Biochemist: The target is the bacterial mRNA interferase HigB: MKVHLIKKQSIEDYVVKNARARASFEIWLSILKRADWNEPSEIVSTFNKADIIGKGTNRVVFNIAGNNYRMICKYHFGATRVHLFIQWIGTHAEYTKLCNEGKQFDINNY

The starting nanobody is: QWQLVESGGGLVQAGGSLRLSCTASGFTFSTYDMGWYRQTAGNEREWVALILDEGYIAAADSVKGRFTISRDNAKNTVYLQMNSLKPEDTAVYYCTASRYRGDDGLRVYWGQGTPVTVSS

Here is the predicted structure of the unmutated complex.
């Protein structure tokens, strides 16, 4: 199934404030555009550093620009396509702090 | 046995409004993501709108700003409010329910469909 990102504007809003991330997010977007997923394990097959963070939350964390940035998405496998809802974007250090507070499972900035 | 039953379709003039309903039974509605698809003759089913179990929503660009999806978990019902209808919105509208769990896999349910005709 093809992947629909909700919302690409959230990435643009982040990279305007974090210009060094722009090129890496553009690469991530180009890979996502060609993705064809039928189950959550294929997310990790496409993005080998991605982490499906369990607890039934249907959330995945992408590594962007190596260890520089993290993006939390909620995934939905529908009848004909996969939907990714961007929940949070930040630096690796900000992600570590989020995890220390246990908030990675339910934070939503978008 | 699960069921999804759509209602509220019919004939309406361009610029008019319709509200579609889909009532679910036989599964735990509140844990499912609900959606609407539509199909015209000779074409594939087109995604229209989605509402997740937590309430996040998305809509296709062709209906954004005109169609609103909502849900009432107490009534096991999802709604599609269709405003500013155009002749190109003429289709059979299908309700869907979907849920992915690691121990259960992907479950997808389809309704029987409700026809909508928008006349010019």
């Amino acid at each position: 199934m093809k992947v629909h990102l909700i919302k690409k504007q959230s990435i643009e809003d982040y990279v305007v404030k974090n210009a060094r991330a722009r090129a890496s997010f553009e690469i991530w977007l180009s890979i996502l555009k060609r993705a064809d997923w039928n189950e959550p394990s294929e997310i990790v097959s496409t993005f080998n550093k991605a982490d499906i963070i369990g607890k039934g939350t249907n959330r995945v964390v992408f590594n962007i620009a190596g260890n520089n940035y993290r993006m939390i998405c909620k995934y939905h496998f529908g009848a004909t396509r996969v939907h990714l809802f961007i929940q949070w974007i930040g630096t690796h250090a900000e992600y570590t702090k989020l995890c220390n507070e246990g908030k990675q499972f339910d934070i939503n900035n978008y | 046995q699960w069921q999804l039953v759509e209602s509220g379709g019919g004939l309406v003039q361009a610029g008019g409004s319709l509200r579609l309903s889909c009532t679910a039974s036989g599964f735990t509605f509140s844990t499912y993501d609900m959606g609407w698809y539509r199909q015209t003759a000779g074409n594939e089913r087109e995604w229209v709108a989605l509402i997740l179990d937590e309430g996040y929503i998305a809509a296709a660009d062709s209906v954004k700003g005109r169609f609103t999806i909502s849900r009432d978990n107490a009534k096991n019902t999802v709604y599609l409010q269709m405003n500013s209808l155009k002749p190109e919105d003429t289709a059979v509208y299908y309700c869907t329910a979907s849920r992915y769990r690691g121990d259960d896999g992907l479950r997808v349910y389809w309704g029987q469909g409700t026809p909508v005709t928008v006349s010019s």

Structural biologist: All structures and changes in binding here are predictions, not measurements.

Biochemist: Numbering each chain sequentially, the first trial makes Tyr100Leu and Leu106Ser in the binder's CDR3, where the old residues touch target Pro40 and Phe77, respectively. What happens?

Structural biologist: The variant ranks far lower, so the starting design remains our template. No reliable pose emerges, but both side chains shrink and may cover that nonpolar patch less well.

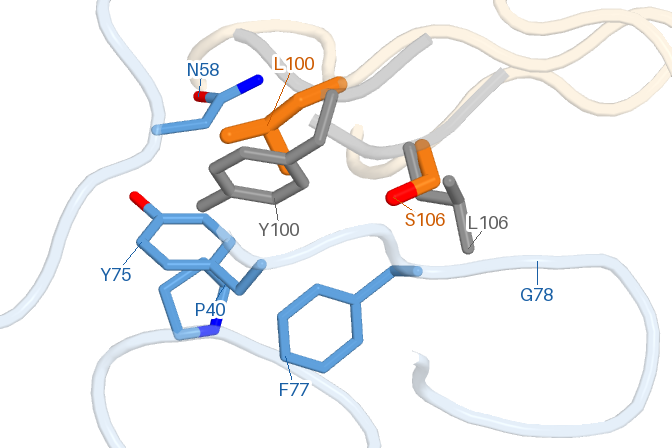
Tyr100Leu and Leu106Ser overlaid on the template's pose near target Pro40 and Phe77, with old side chains gray, new ones orange and target residues blue. Only one of the repeated predictions is pictured each time, with dashes for its possible hydrogen bonds; the text counts only contacts that most of the models share.

Biochemist: What about Tyr56Val with Tyr100Asn? In CDR2, Tyr56 lies against target Phe85 and hydrogen-bonds to Gln87 and Asn108, while Tyr100 meets target Pro40.

Structural biologist: That pair is expected to reduce affinity. The new contacts are uncertain, though removing two aromatic rings plausibly costs packing.

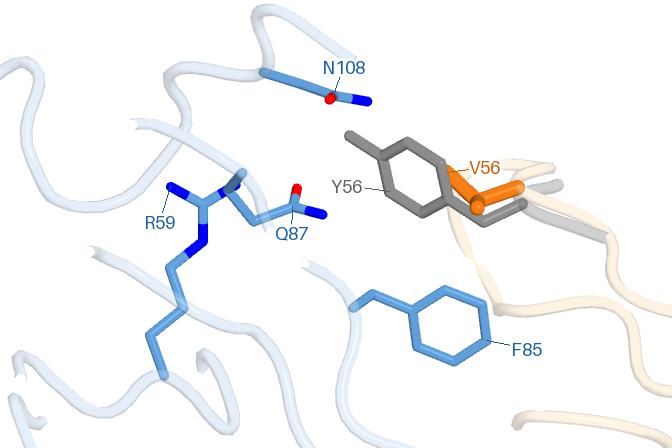
Tyr56Val beside target Phe85, Gln87 and Asn108.

Biochemist: And Leu106Glu alone, changing the leucine that rests on target Phe77?

Structural biologist: It is predicted to destabilize the complex greatly. The binder's placement is unresolved, but a carboxylate is costly to strip of water and probably suits a phenyl ring poorly.

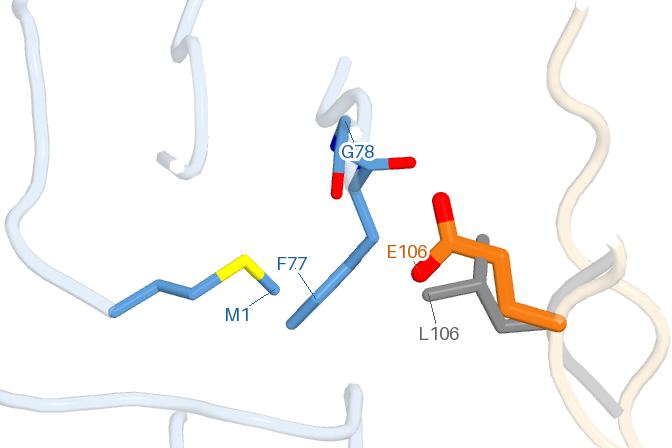
Leu106Glu overlaid on the template's pose near target Met1, Phe77 and Gly78.

Biochemist: Ala58 in CDR2 touches target Ile6 and Phe85. How does Ala58Leu fare with Tyr100Ile, over by target Pro40?

Structural biologist: It comes out far behind in the prediction, with no dependable geometry. Leucine may crowd alanine's site, or isoleucine may be a poor substitute for a flat ring.

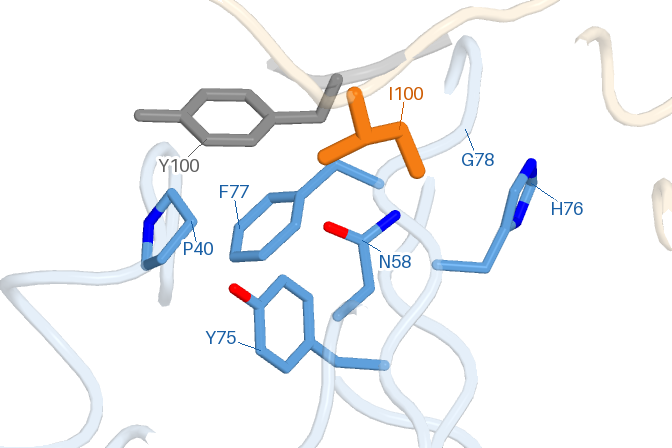
Tyr100Ile overlaid on the template's pose near target Pro40 and Phe77.

Biochemist: Next come Asp33His, Asp53Gln and Val108Ile, one in each CDR. Asp33 contacts target His76, Asp53 grazes target Lys74, and Val108 meets target Ala79.

Structural biologist: This is a much poorer predicted binder, and its pose is unclear. Removing two negative charges near the target's lysine and histidine could hurt, as could the added bulk.

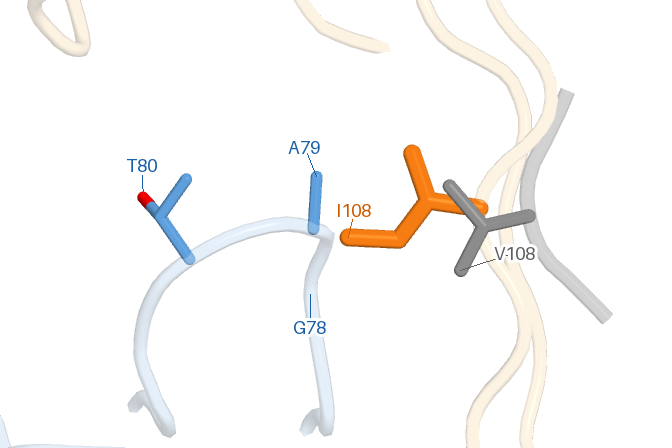
Val108Ile overlaid on the template's pose near target Gly78, Ala79 and Thr80.

Biochemist: What does Tyr56Leu do? That tyrosine packs against target Phe85, Gln87 and Asn108, hydrogen-bonding to the latter two.

Structural biologist: It is expected to enhance affinity, and this variant becomes the template. Leu56 keeps only the contact with target Phe85. Apparently the hydrogen bonds are dispensable, perhaps because water satisfies those groups equally well, and a nonpolar fit against the ring matters more.

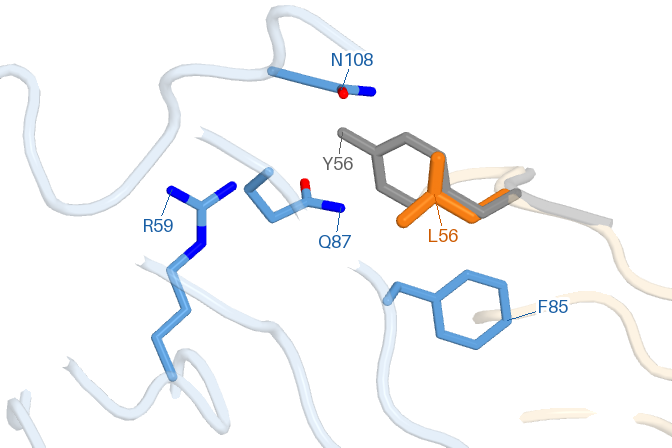
Tyr56Leu beside target Phe85, Gln87 and Asn108.

Biochemist: Now take Leu50Phe, Leu52Asp and Leu106Tyr. On the target's strands, CDR2's Leu50 covers His76, His83 and Phe85, and its Leu52 covers Lys74, His76 and Phe85. Leu106 meets target Phe77.

Structural biologist: Together they rank far below the template. Without a trustworthy pose, I can only suggest that the larger rings crowd the interface or that aspartate buries a charge against target Phe85.

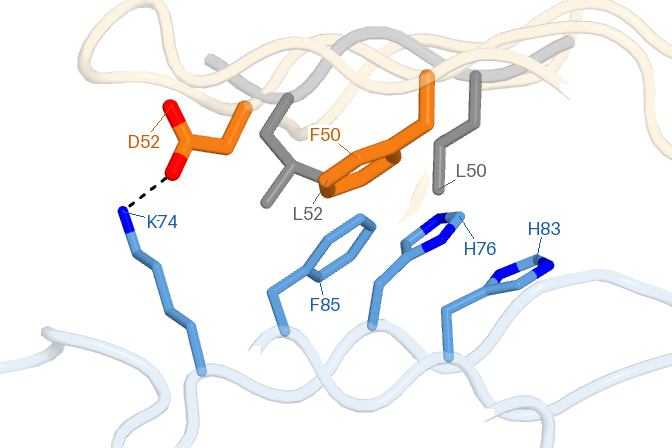
Leu50Phe and Leu52Asp with target Lys74, His76, His83 and Phe85.

Biochemist: How about Leu52Tyr, at that same site on target Lys74, His76 and Phe85, plus Ile57Leu, where the isoleucine only brushes Phe85?

Structural biologist: Predicted affinity falls sharply, and no clear arrangement emerges. Since position 57 is peripheral, an oversized tyrosine seems the likelier cause, though the trial doesn't separate them.

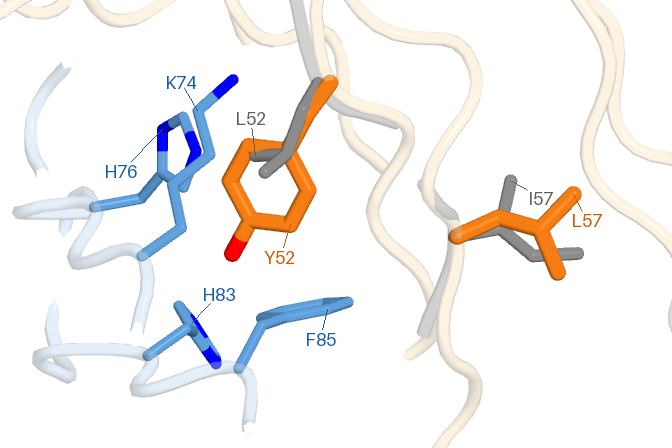
Leu52Tyr and Ile57Leu with target Lys74, His76 and Phe85.

Biochemist: Suppose the replacements are Leu50Ile and Tyr100Phe. Leu50 sits on target His76, His83 and Phe85, and Tyr100 on target Pro40.

Structural biologist: The design ranks much lower. Ile50 keeps the same partners and Phe100 adds target Glu39 and Phe77, but the binder's framework Tyr37 loses its hydrogen bond to target Thr80. These contacts don't readily explain so large a drop.

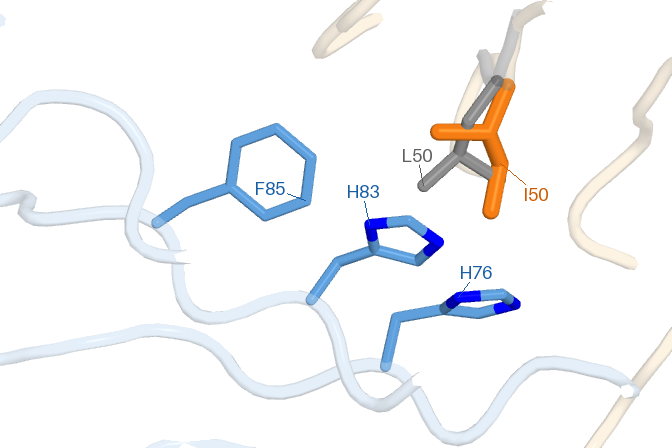
Leu50Ile against target His76, His83 and Phe85.

Biochemist: And Leu52Met, Leu56Thr and Ile57Tyr? All three old residues reach target Phe85, Ile57 only marginally, and Leu52 also touches target Lys74 and His76.

Structural biologist: They come out behind in the prediction. Each position retains its partners, and binder Ser98 gains a hydrogen bond to the backbone of target Phe77. Small, polar threonine or flexible methionine may simply pack less well than leucine.

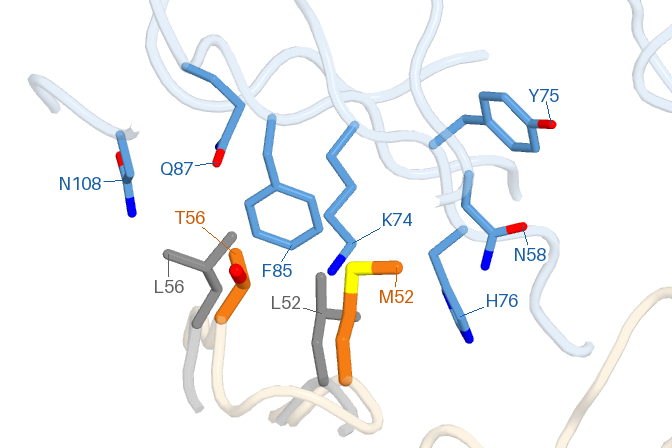
Leu52Met and Leu56Thr near target Lys74, His76 and Phe85.

Biochemist: What of Ile57Thr alone, at that glancing contact with target Phe85?

Structural biologist: The ranking is essentially unchanged, and the template keeps isoleucine. Thr57 merely skims target Ile6 and Phe85, suggesting that this side chain contributes little.

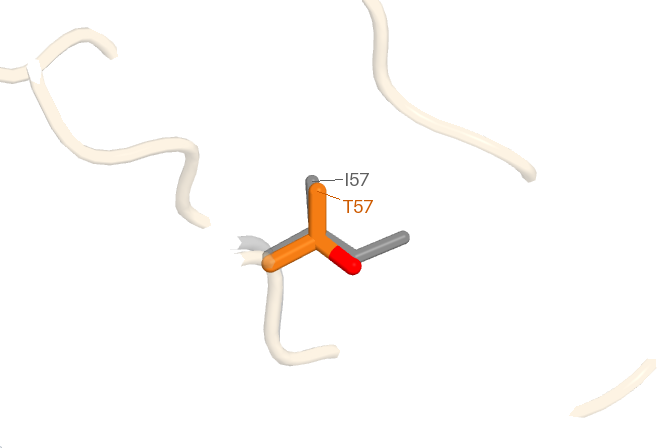
Ile57Thr, with no target residue near enough to draw.

Biochemist: Then consider Asp33Ser, Leu50Thr and Ala58Leu. Asp33 meets target His76, Leu50 spans target His76, His83 and Phe85, and Ala58 faces target Ile6 and Phe85.

Structural biologist: The combination is predicted to destabilize the complex severely, leaving its structure uncertain. Shrinking two side chains while enlarging another could spoil the match to the target's strands.

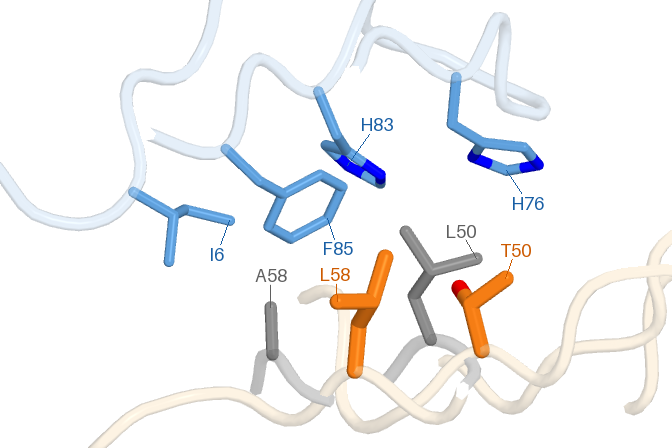
Leu50Thr and Ala58Leu with target Ile6, His76, His83 and Phe85.

Biochemist: What follows from Leu52Thr, Asp53Glu and Ser98Glu? Leu52 lies on target Lys74, His76 and Phe85, Asp53 hardly reaches that lysine, and Ser98 in CDR3 hydrogen-bonds to the histidine.

Structural biologist: They are predicted to stabilize the complex, and all three enter the template. Glu53 forms a salt bridge with target Lys74. Glu98 keeps the bond to target His76, lies against Gly78 and hydrogen-bonds to the backbone of Ala79. Thr52 retains only target Phe85. Meanwhile, binder Leu56 gains target Lys74, and binder Tyr100 takes over target Phe77 from Leu106. The glutamates' longer reach may be what helps, although no replacement is isolated.

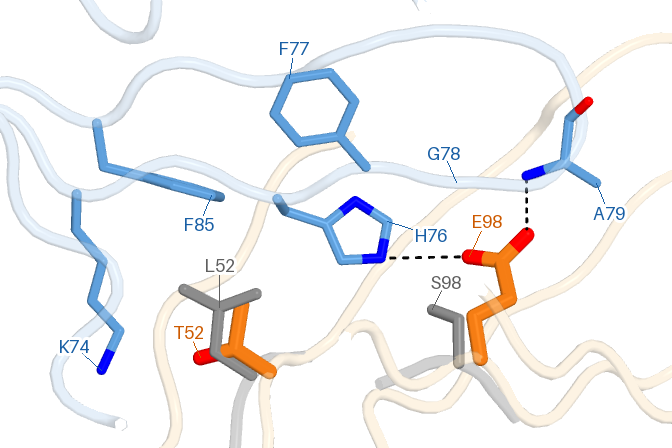
Ser98Glu and Leu52Thr with target Lys74, His76, Gly78, Ala79 and Phe85.

Biochemist: Tyr100 now rests on target Glu39, Pro40 and Phe77. How does Tyr100Gln do?

Structural biologist: It is a far poorer predicted binder, with no settled pose. Glutamine can hydrogen-bond but lacks an aromatic face, so the ring's packing against proline and phenylalanine probably matters.

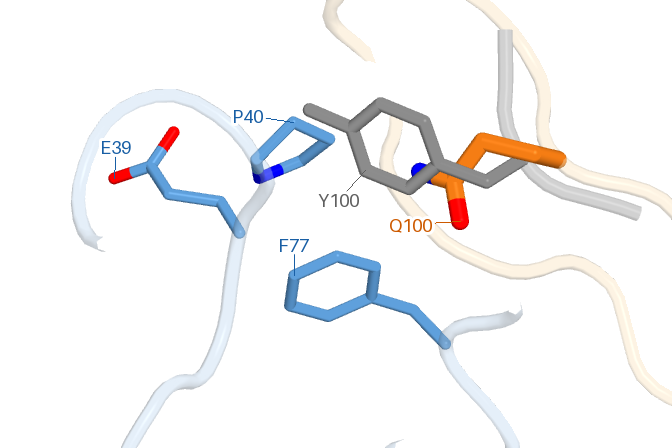
Tyr100Gln beside target Glu39, Pro40 and Phe77.

Biochemist: What about Thr52Leu, Glu53Asp and Val108Thr? The current residues touch target Phe85, pair with Lys74 and contact Ala79, respectively.

Structural biologist: That variant ranks far lower. Leu52 regains target Lys74 and His76, and Asp53 keeps the salt bridge, but Thr108 has no lasting contact. Binder Tyr100 leaves target Glu39 and Phe77, and Leu56 leaves target Lys74. In exchange, binder Leu106 returns to Phe77 and Tyr37 bonds to the backbone of target Ala79. Lost packing at binder positions 100 and 108 may outweigh the gains.

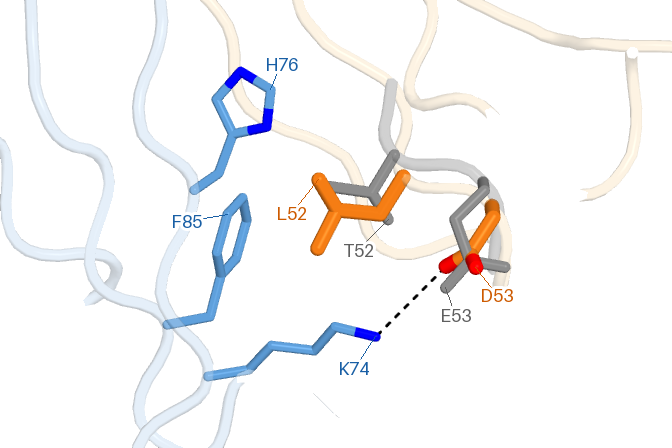
Thr52Leu and Glu53Asp with target Lys74, His76 and Phe85.

Biochemist: And Thr52Leu with Glu54Asp? Thr52 touches target Phe85, while Glu54, also in CDR2, lies along target Lys74 in a salt bridge.

Structural biologist: This pair is expected to enhance affinity greatly, and both join the template. Leu52 spans target Lys74, His76 and Phe85, and Asp54 preserves the packing and salt bridge, though binder Leu56 loses the lysine. Leucine probably fills the site better, and the shorter acid may pair with less loss of flexibility. The previous trial also has Leu52, so its surroundings evidently count.

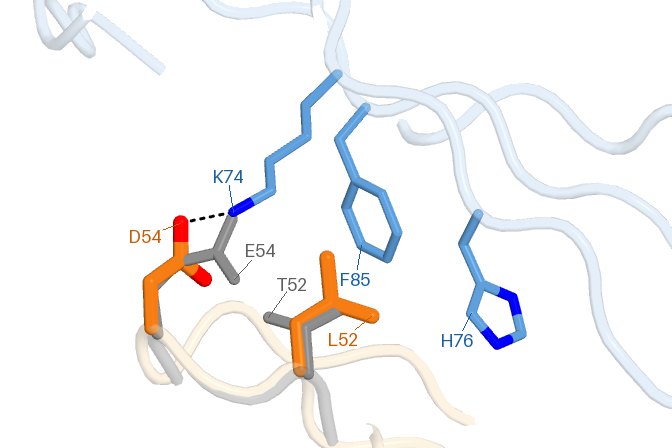
Thr52Leu and Glu54Asp with target Lys74, His76 and Phe85.

Biochemist: Glu98 touches target Gly78 and bonds to His76 and the Ala79 backbone. What does Glu98Val do?

Structural biologist: It falls far behind in the prediction. Val98 just leans on target His76. Binder Asp33 now bonds to that histidine and Tyr37 trades its bond to target Thr80 for Ala79, while binder Trp47 and Tyr100 lose target Arg81 and Phe77, respectively. Valine's short, nonpolar side chain presumably cannot anchor the target loop as glutamate does.

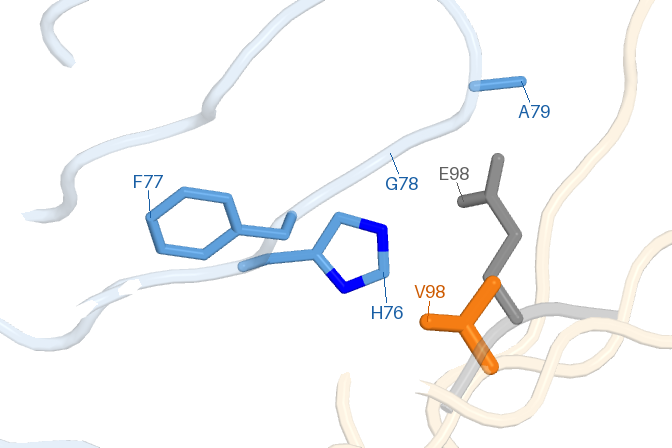
Glu98Val near target His76, Phe77, Gly78 and Ala79.

Biochemist: How do Ile57Leu and Ala58Leu fare? Ala58 sits against target Ile6 and Phe85, which Ile57 only grazes.

Structural biologist: They are expected to reduce affinity substantially. Leu57 makes no persistent contact, Leu58 adds target His83, and binder Tyr100 loses target Phe77. Crowding at 58 would fit all three trials containing Ala58Leu, although it never appears alone.

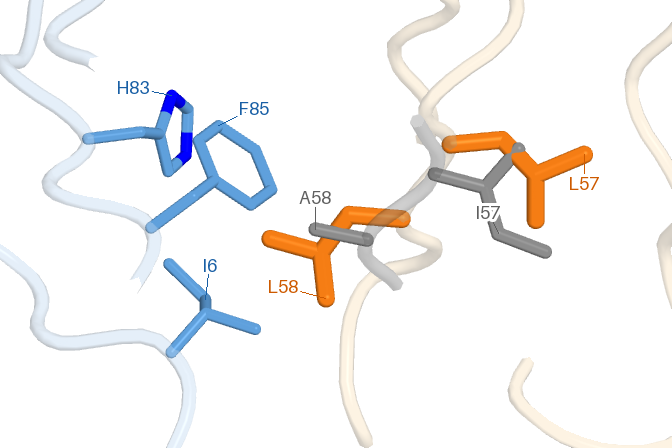
Ala58Leu and Ile57Leu with target Ile6, His83 and Phe85.

Biochemist: Which design ranks highest overall?

Structural biologist: The template carrying Asp53Glu, Glu54Asp, Tyr56Leu and Ser98Glu. It ranks far above the start and has a confidently predicted interface: QWQLVESGGGLVQAGGSLRLSCTASGFTFSTYDMGWYRQTAGNEREWVALILEDGLIAAADSVKGRFTISRDNAKNTVYLQMNSLKPEDTAVYYCTAERYRGDDGLRVYWGQGTPVTVSS

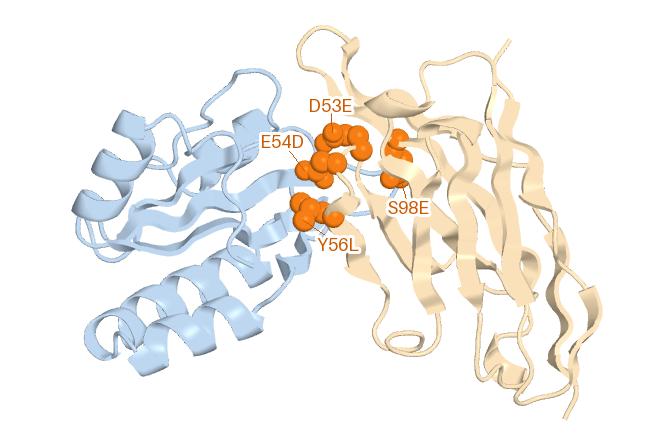
The whole final complex, with the target pale blue, the binder pale orange and side chains that differ from the start as orange spheres.

Biochemist: So what does HigB want from a binder?

Structural biologist: The predictions favor leucines at binder positions 50, 52 and 56 and a small alanine at 58, covering the target's strands around Phe85. Beside them, they favor Glu53 and Asp54 paired with target Lys74. In CDR3, they prefer a glutamate at 98 that reaches target His76 and the Ala79 backbone, and a tyrosine at 100 against target Pro40 and Phe77. Binder Asp33, Val108 and the framework's Tyr37, Trp47 and Trp110 complete the interface, along the target stretch from His76 to His83.

They most clearly disfavor glutamine at binder position 100, valine at 98 and glutamate at 106. Combined replacements also argue, less directly, against aromatic bulk at 50 or 52 and a larger side chain at 58.